A binder for this site on the phosphonate metabolism protein from an unclassified Paracoccus faces a mixed chemical problem. The surface is rich in arginines, which are costly to bury without a partner, yet it also exposes aromatic rings and small nonpolar side chains. Every structure and outcome described here was computed, and none was measured.

Target sequence: MRLAIYWAPPPGQLDDLAGRWLSGEDIGTTGLPRPQRDLVAAPARYGFHGTIKAPFRLAEGCSIATIESRMERLCASLAPVALPAMQLACEAGFVALRPVAPSEALARLALAVVRHLDDLRAPLTATEIARRRPESLSPRQRGNLDRWGYPHVAEDFRFHLTLTGPVDGAEGRAIVAALAPILQPALPRPFPIDRLCLFQQPEGGRFRQIGVWSLTGTAKG

Starting 88-residue minibinder: MSKKDKKKKDKELKKGQKEFVKLFEEFLKDDEVYPKMKEFVAKHFKTKENRRKLVLFVFEEFDDGDAEQFKEYYAVLKKIFEEVDEEA

This is the structural model for those sequences.
């Protein structure tokens, strides 16, 4: 059983459009380079989300009630983040929504979540470490893996909402062109990161949202 | 292509995918497997379509709930495909 802390949209236009896109429903795209079902096969397994804390196993002696109580207290202490804008882009072979510029506030929010929940995380096994191929990581990413059990935290945190599996550059441009007229109008401006969701993956199952909390803390001056 | 020929090609593709996954699992433990993976791809996964199917097969076989891990694995596979094409 694994848990993760994601951002996921509230019910509304973006949630509806992105959900239908990943489920293979026609949302009015034209000019897709391959059948939609092939383009979404990988991200459809996870749904539309942005990672704040990557999937982890609970430490011995911790329960879901333990992390739910922590999330309640943590979210009451964290201020929401407003991203100036989100954009569609193809990067490293994936079409995703991502901030137009890095957000220090969002990176601090994500690190606060990782840090405050770290005592609830089970240590990585040797197999889990090997799967991350530590010798292929930068020294900073390896340090993150050692300290937090995940390489893409703090300075290496990159918020994004993945919409396709792997595509080449020409495919990525075509998909961005096809999705932009439909998704761009649904993107709030500014884009609010004002809630966090707890997701659970039961053994042999899919990730499911099991909790959501509003960020109600006061931003520090 | 006849129905029988298509079925035979699909069976051979699936067998190649399963063999590659065994190499990939070994690679995760030992970087020295990398040249064997390149050689296998050069021989058995020559078309864009079959490479896309291989990538998806790897995603499905190694799905542990972390969507970002797939992107790291894809970076490895993409590098293999590029190196194979450069050496052809």

Initially, the binder's first helix lay against target R131 and R133, its third helix ran past target A41 and P166, and the following loop and fourth helix met target Y46, F94, R132 and H160. Edits always refer to the binder. Each variant was compared with the parent sequence, the best design up to that point, and was discarded unless it improved on it.

The first variant, D31→K/G65→Y/K71→W/Y74→L, had a strongly negative predicted effect. It could not be placed reliably on the target, so its contacts are unknown. Lysine at 31 removed the acid paired with target R133, and tyrosine may have crowded the loop, where glycine had sat near target Y6 and Y46.

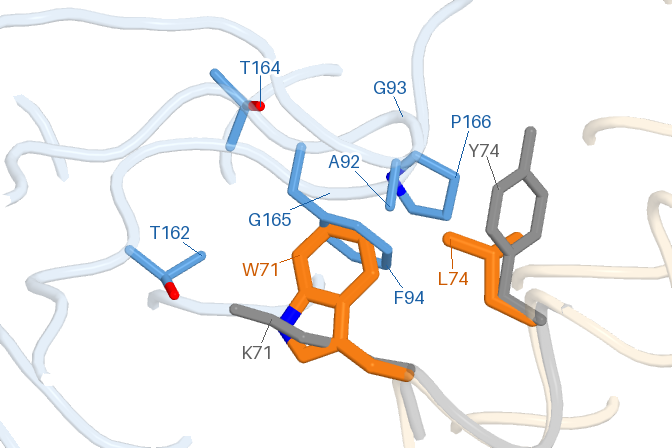
K71→W and Y74→L are overlaid on the parent's pose near target F94 and P166, with old side chains gray, new ones orange and target residues blue. Each close-up shows one of several predicted models, with close polar atoms joined by dashes; the text counts only contacts that most of the models share.

For E68→M/Q69→R/K71→M/Y74→W, the predicted effect was positive, and this became the parent sequence. In the fourth helix, M68 rested against target H152 and H160, where glutamate had made little contact. M71 traded lysine's hydrogen bond to target H160 for nonpolar contact while staying against F94, and W74 covered target F94 and P166 as tyrosine had. Better burial of these rings plausibly outweighed placing R69 beside the like charges of target R131 and R132.

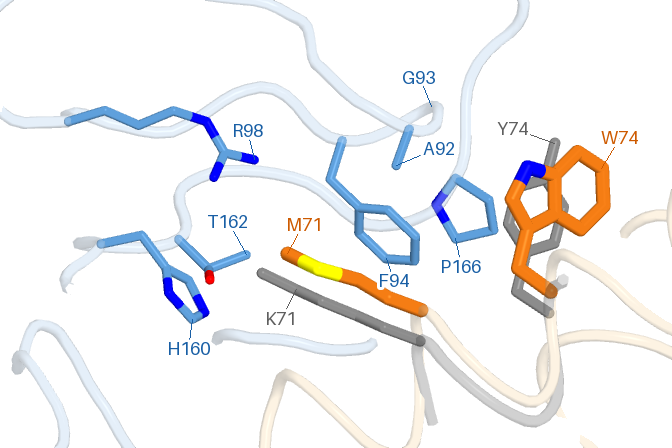
Y74→W and K71→M are shown with target F94, H160 and P166.

D31→E/R52→T/D64→H/D66→N had a large negative predicted effect and yielded no dependable complex. In the parent, loop residues D64 and D66 both formed salt bridges with target R132, and R52 paired with target E171. Removing those charges together may have left too little to orient the binder.

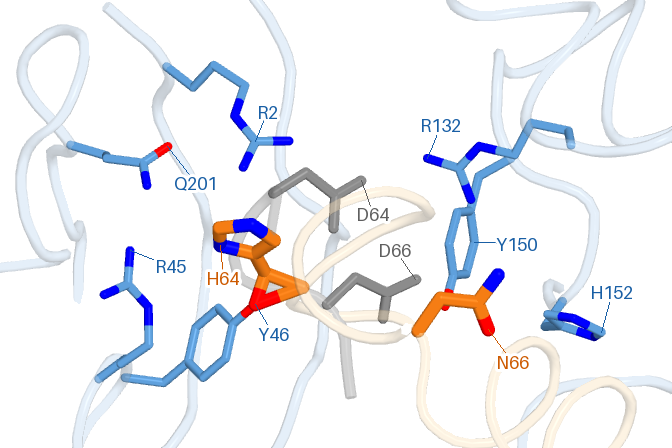
D66→N and D64→H appear with target R2, R132 and Y150.

With R52→Y/L56→D/R69→L, the predicted effect was about neutral, and the parent was retained. In the third helix, Y52 replaced the salt bridge to target E171 with hydrogen bonds to E171 and the D168 backbone, while D56 largely gave up leucine's contact with target A41. L69 stayed against target R132 without the repelling charge. Gains and losses may have cancelled.

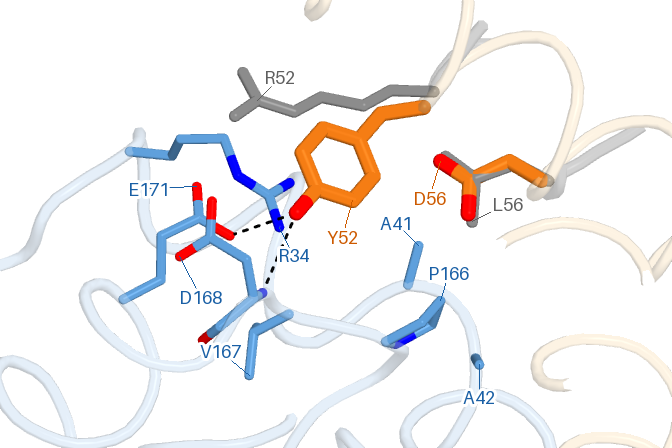
R52→Y and L56→D are drawn beside target R34, A41, D168 and E171.

A67→T/R69→L/F70→P gave a positive predicted effect and was carried forward as the parent sequence. Alanine had only grazed the target, whereas T67 leaned on target Y46 and hydrogen-bonded to H160. L69 again removed a positive charge beside target R132. P70 kept only target F94 of phenylalanine's partners, losing A42 and Y46, but proline often suits the first turn of a helix. No edit can be credited alone.

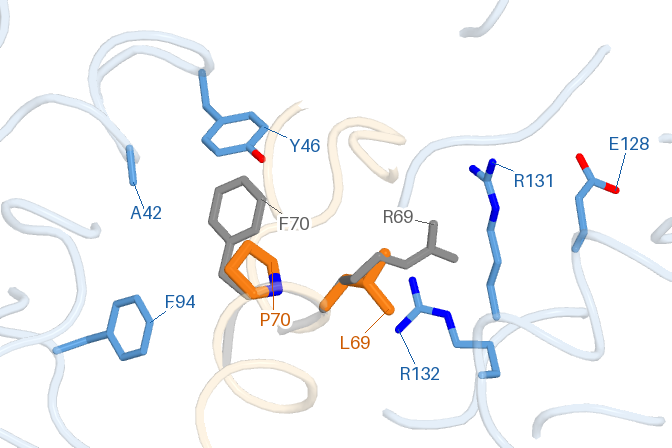
F70→P and R69→L are shown near target Y46, F94 and R132.

The predicted effect of F59→W/E60→H/F62→K, all in the third helix, was strongly negative. W59 kept phenylalanine's contacts with target A42, F94 and P166 and added G165, while position 60 remained peripheral. K62 exchanged aromatic contact with target R131 for a backbone hydrogen bond, and binder L28 also lost that arginine. Poorer cover for R131 and added positive charge are possible causes.

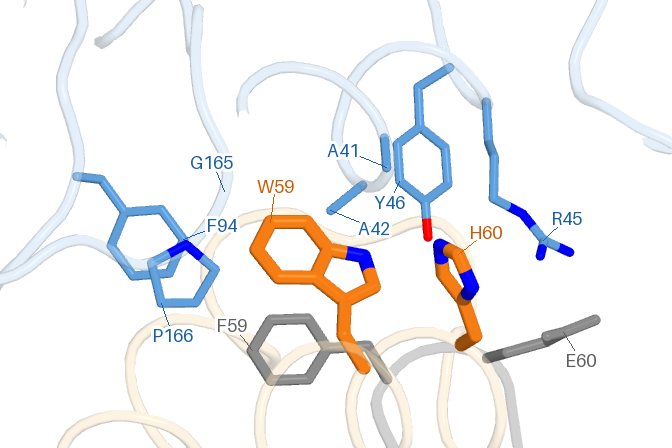
F59→W and E60→H appear with target A42, R45, F94 and P166.

E61→W/D66→L/M71→Q also had a large negative predicted effect. L66 made a backbone hydrogen bond to target Y46 but lost aspartate's salt bridge to R132 and hydrogen bond to Y150, suggesting that a hydrocarbon suits this polar spot poorly. Q71 reached target A92 and F94 but left H160, and W61 found no lasting partner.

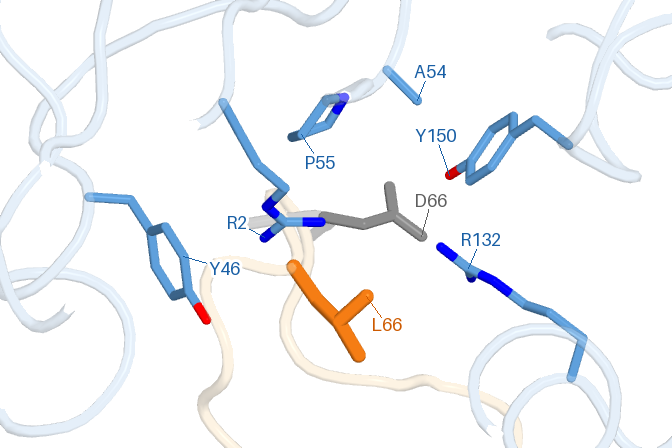
D66→L is drawn with target Y46, R132 and Y150.

For D64→T/D66→K/E72→Y, the predicted effect was sharply negative, and no trustworthy binding geometry emerged. All three original acids had paired with target R132. The variant removed them and introduced a lysine, probably turning attraction into repulsion.

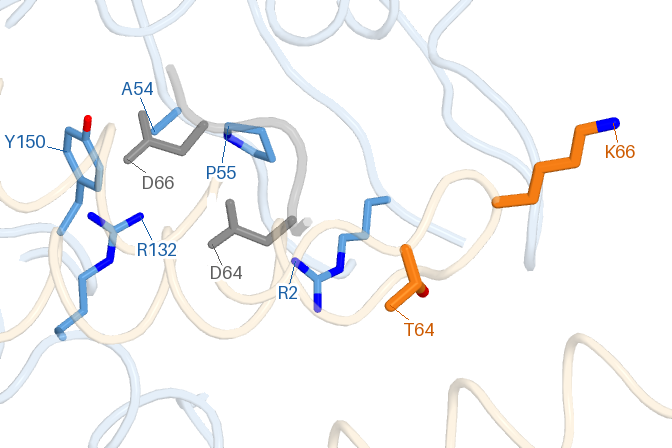
D66→K and D64→T are superimposed on the parent's pose near target R2, R132 and Y150.

K29→F/D64→N/L69→M/E72→K produced a strongly negative predicted effect. N64 preserved the backbone hydrogen bond to target R2, but neither it nor K72 could form the former salt bridges with R132. The binder moved, and its D31 separated from target R133. New contacts from F29 to target A126 and from M69 to R133 apparently did not compensate.

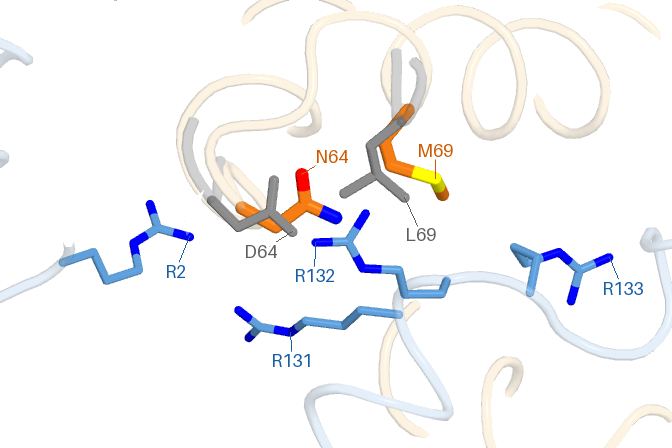
D64→N and L69→M are shown beside target R2, R132 and R133.

A large negative predicted effect followed D31→N/D66→F/M68→I/E72→F. F66 lay against target R132, Y150 and P151, and F72 against R133, but the salt bridges from positions 31, 66 and 72 vanished and the binder sat differently. I68 lost most of methionine's contact with the target histidines. Aromatic surface seemed a poor substitute for charge pairing here.

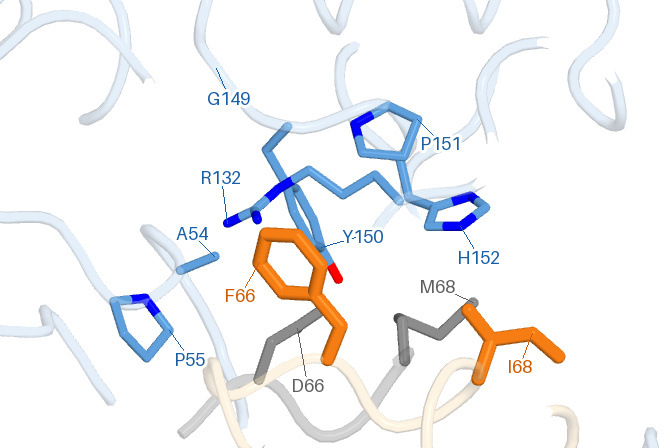
D66→F and M68→I appear near target R132, Y150 and H152.

L28→F/E61→W/T67→L/E72→L was strongly negative in its predicted effect. L67 still touched target Y46 but had no hydroxyl for H160, and L72 met target R132 and R133 without glutamate's salt bridge or its hydrogen bond to H152. F28 exchanged target R133 for A130, and W61 again had no stable contact. The lost polar bonds offer a likely explanation.

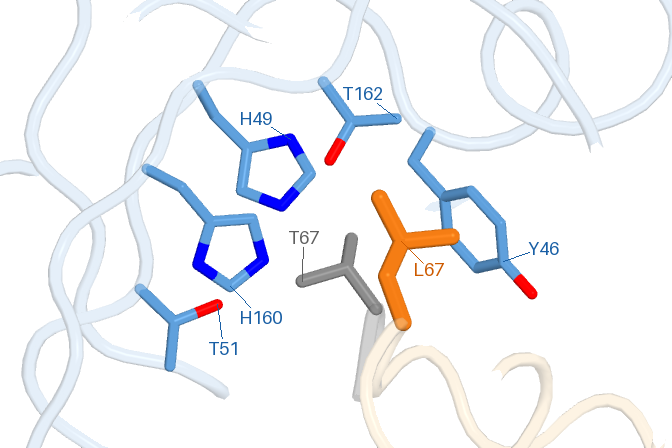
T67→L is drawn with target Y46, H160 and T162.

With F59→I/D64→L/G65→L/T67→V, the predicted effect was again far into the negative. The binder settled in a different position, with L65 against target Y46 and F94, whereas glycine's backbone had bonded to Y6. L64 lost target R2 and R132, V67 lost H160, and I59 no longer reached F94. The loop may need both its polar groups and glycine's flexibility.

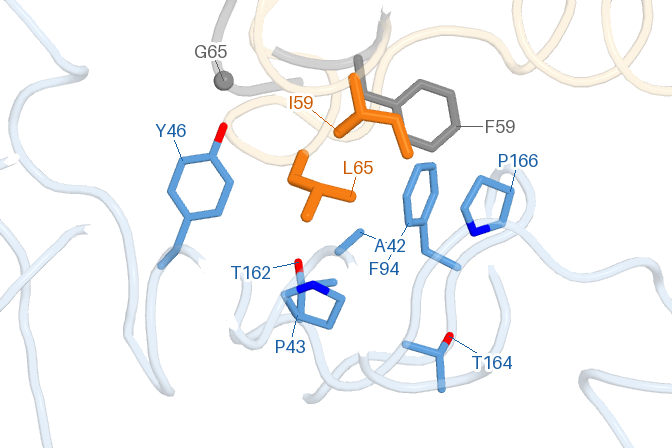
G65→L and F59→I are shown near target A42, Y46 and F94, with the parent laid onto the new pose.

G16→H/T67→E/W74→Y had a negative predicted effect, though a less severe one. Position 16 stayed away from the target, and Y74 met target F94 and P166 just as tryptophan had. The clearest change was at 67, where glutamate hydrogen-bonded to target H49 and abandoned Y46 and H160, hinting that the shorter threonine fits better.

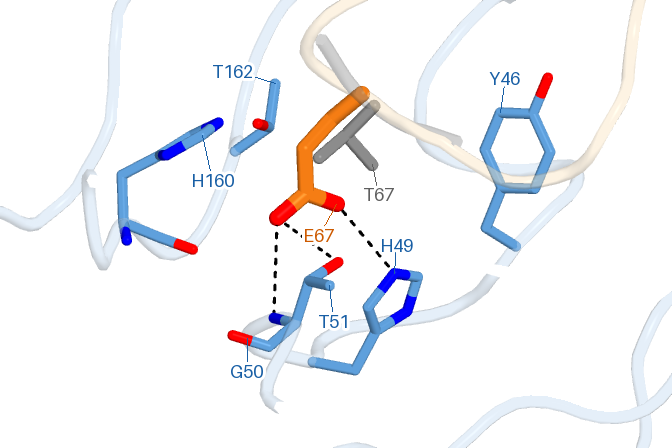
T67→E appears among target Y46, H49 and H160.

The predicted effect of L28→V/D64→N/E72→F was large and negative, leaving no reliable model of the complex. The edits shortened a side chain that had touched target R131 and R133 and removed acids paired with R132, which probably weakened the hold on this arginine cluster.

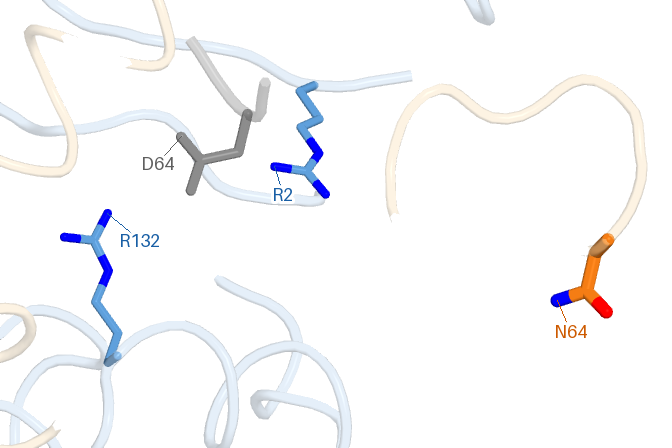
D64→N is overlaid on the parent's pose beside target R2 and R132.

L56→I/E72→K/V76→A gave a strongly negative predicted effect. I56 kept target A41 but lost A42, and A76 gave up a marginal contact with target R133. K72 only brushed target R133 and S136, whereas glutamate had bonded to R132 and H152, making the charge reversal the likeliest cause.

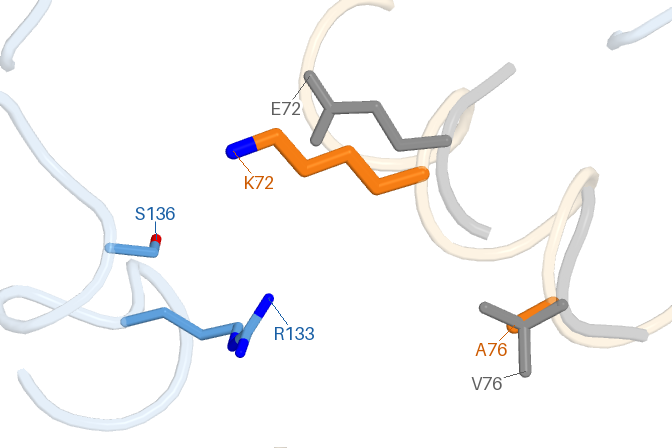
E72→K and V76→A are drawn near target R133 and S136, with the parent laid onto the new pose.

For R52→D/L56→M/D66→M/L69→Y, the predicted effect was heavily negative. D52 paired with target R34 but now faced the like charge of E171, while M56 kept leucine's partners. M66 retained only a backbone hydrogen bond to target R132, and Y69 left that arginine. The binder was displaced, and its T67 and M71 lost target H160, perhaps because the loop was no longer anchored.

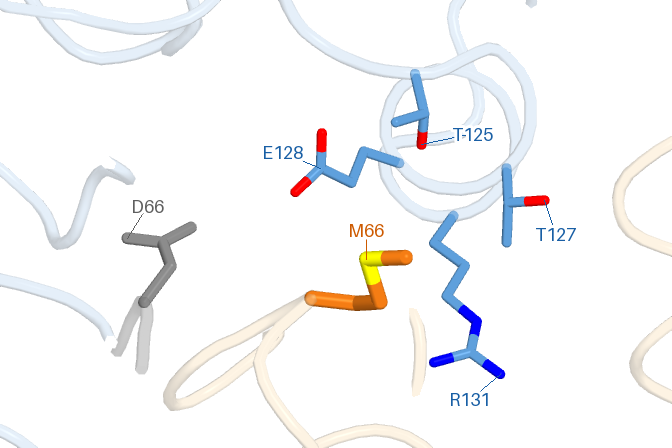
D66→M is shown near target E128 and R131, with the parent laid onto the new pose.

F62→M/D66→E/L69→F had a large negative predicted effect. E66 kept aspartate's bonds to target R132 and Y150, so charge loss cannot explain this result. M62 largely withdrew from target R131, F69 lost leucine's contact with R132, and the fourth helix loosened from target F94, H152 and H160. Side-chain length and shape may matter as well as charge.

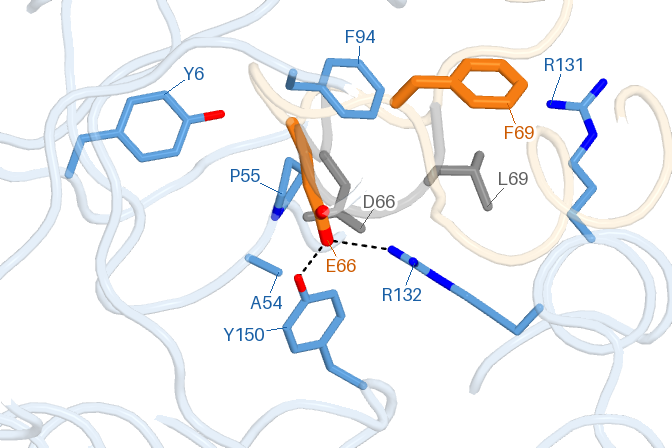
D66→E and L69→F appear with target R131, R132 and Y150.

The best design overall was therefore the parent sequence from the fifth variant. It differed from the start by A67→T/E68→M/Q69→L/F70→P/K71→M/Y74→W, ranked above it, and had a confidently predicted interface.

Final sequence: MSKKDKKKKDKELKKGQKEFVKLFEEFLKDDEVYPKMKEFVAKHFKTKENRRKLVLFVFEEFDDGDTMLPMEYWAVLKKIFEEVDEEA

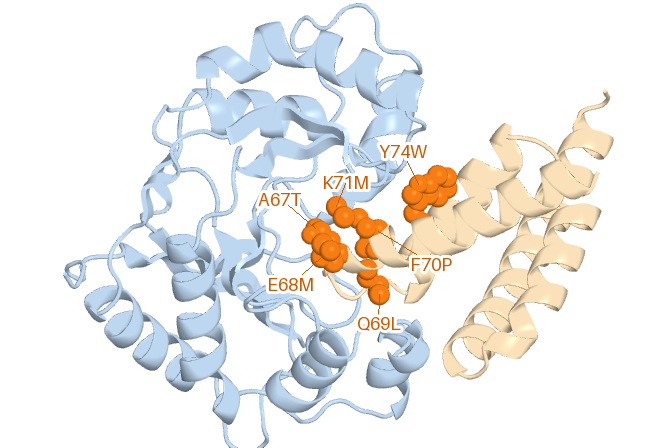
The final complex shows the target in pale blue and the binder in pale orange, with side chains changed from the start as orange spheres.

The predictions favor a binder whose loop and fourth helix surround target R132 with acids. D64, D66 and E72 supplied these, and every variant replacing any of them fared far worse, although none was changed alone. Nearby, the favored design paired binder D63 with target R45 and D31 with target R133, and laid L28, F62 and L69 against the target's R131–R133 cluster.

Beside that charged region, the predictions favor glycine at binder position 65, a small hydrogen-bonding side chain at 67 for target Y46 and H160, and flexible nonpolar residues at 68 and 71 against the target histidines. Binder F59, P70 and W74 supplied the cover for target F94, with F59 and W74 also reaching P166. The predictions argue against putting lysines near the arginine cluster, enlarging the loop residues, or trading salt bridges for extra hydrophobic surface.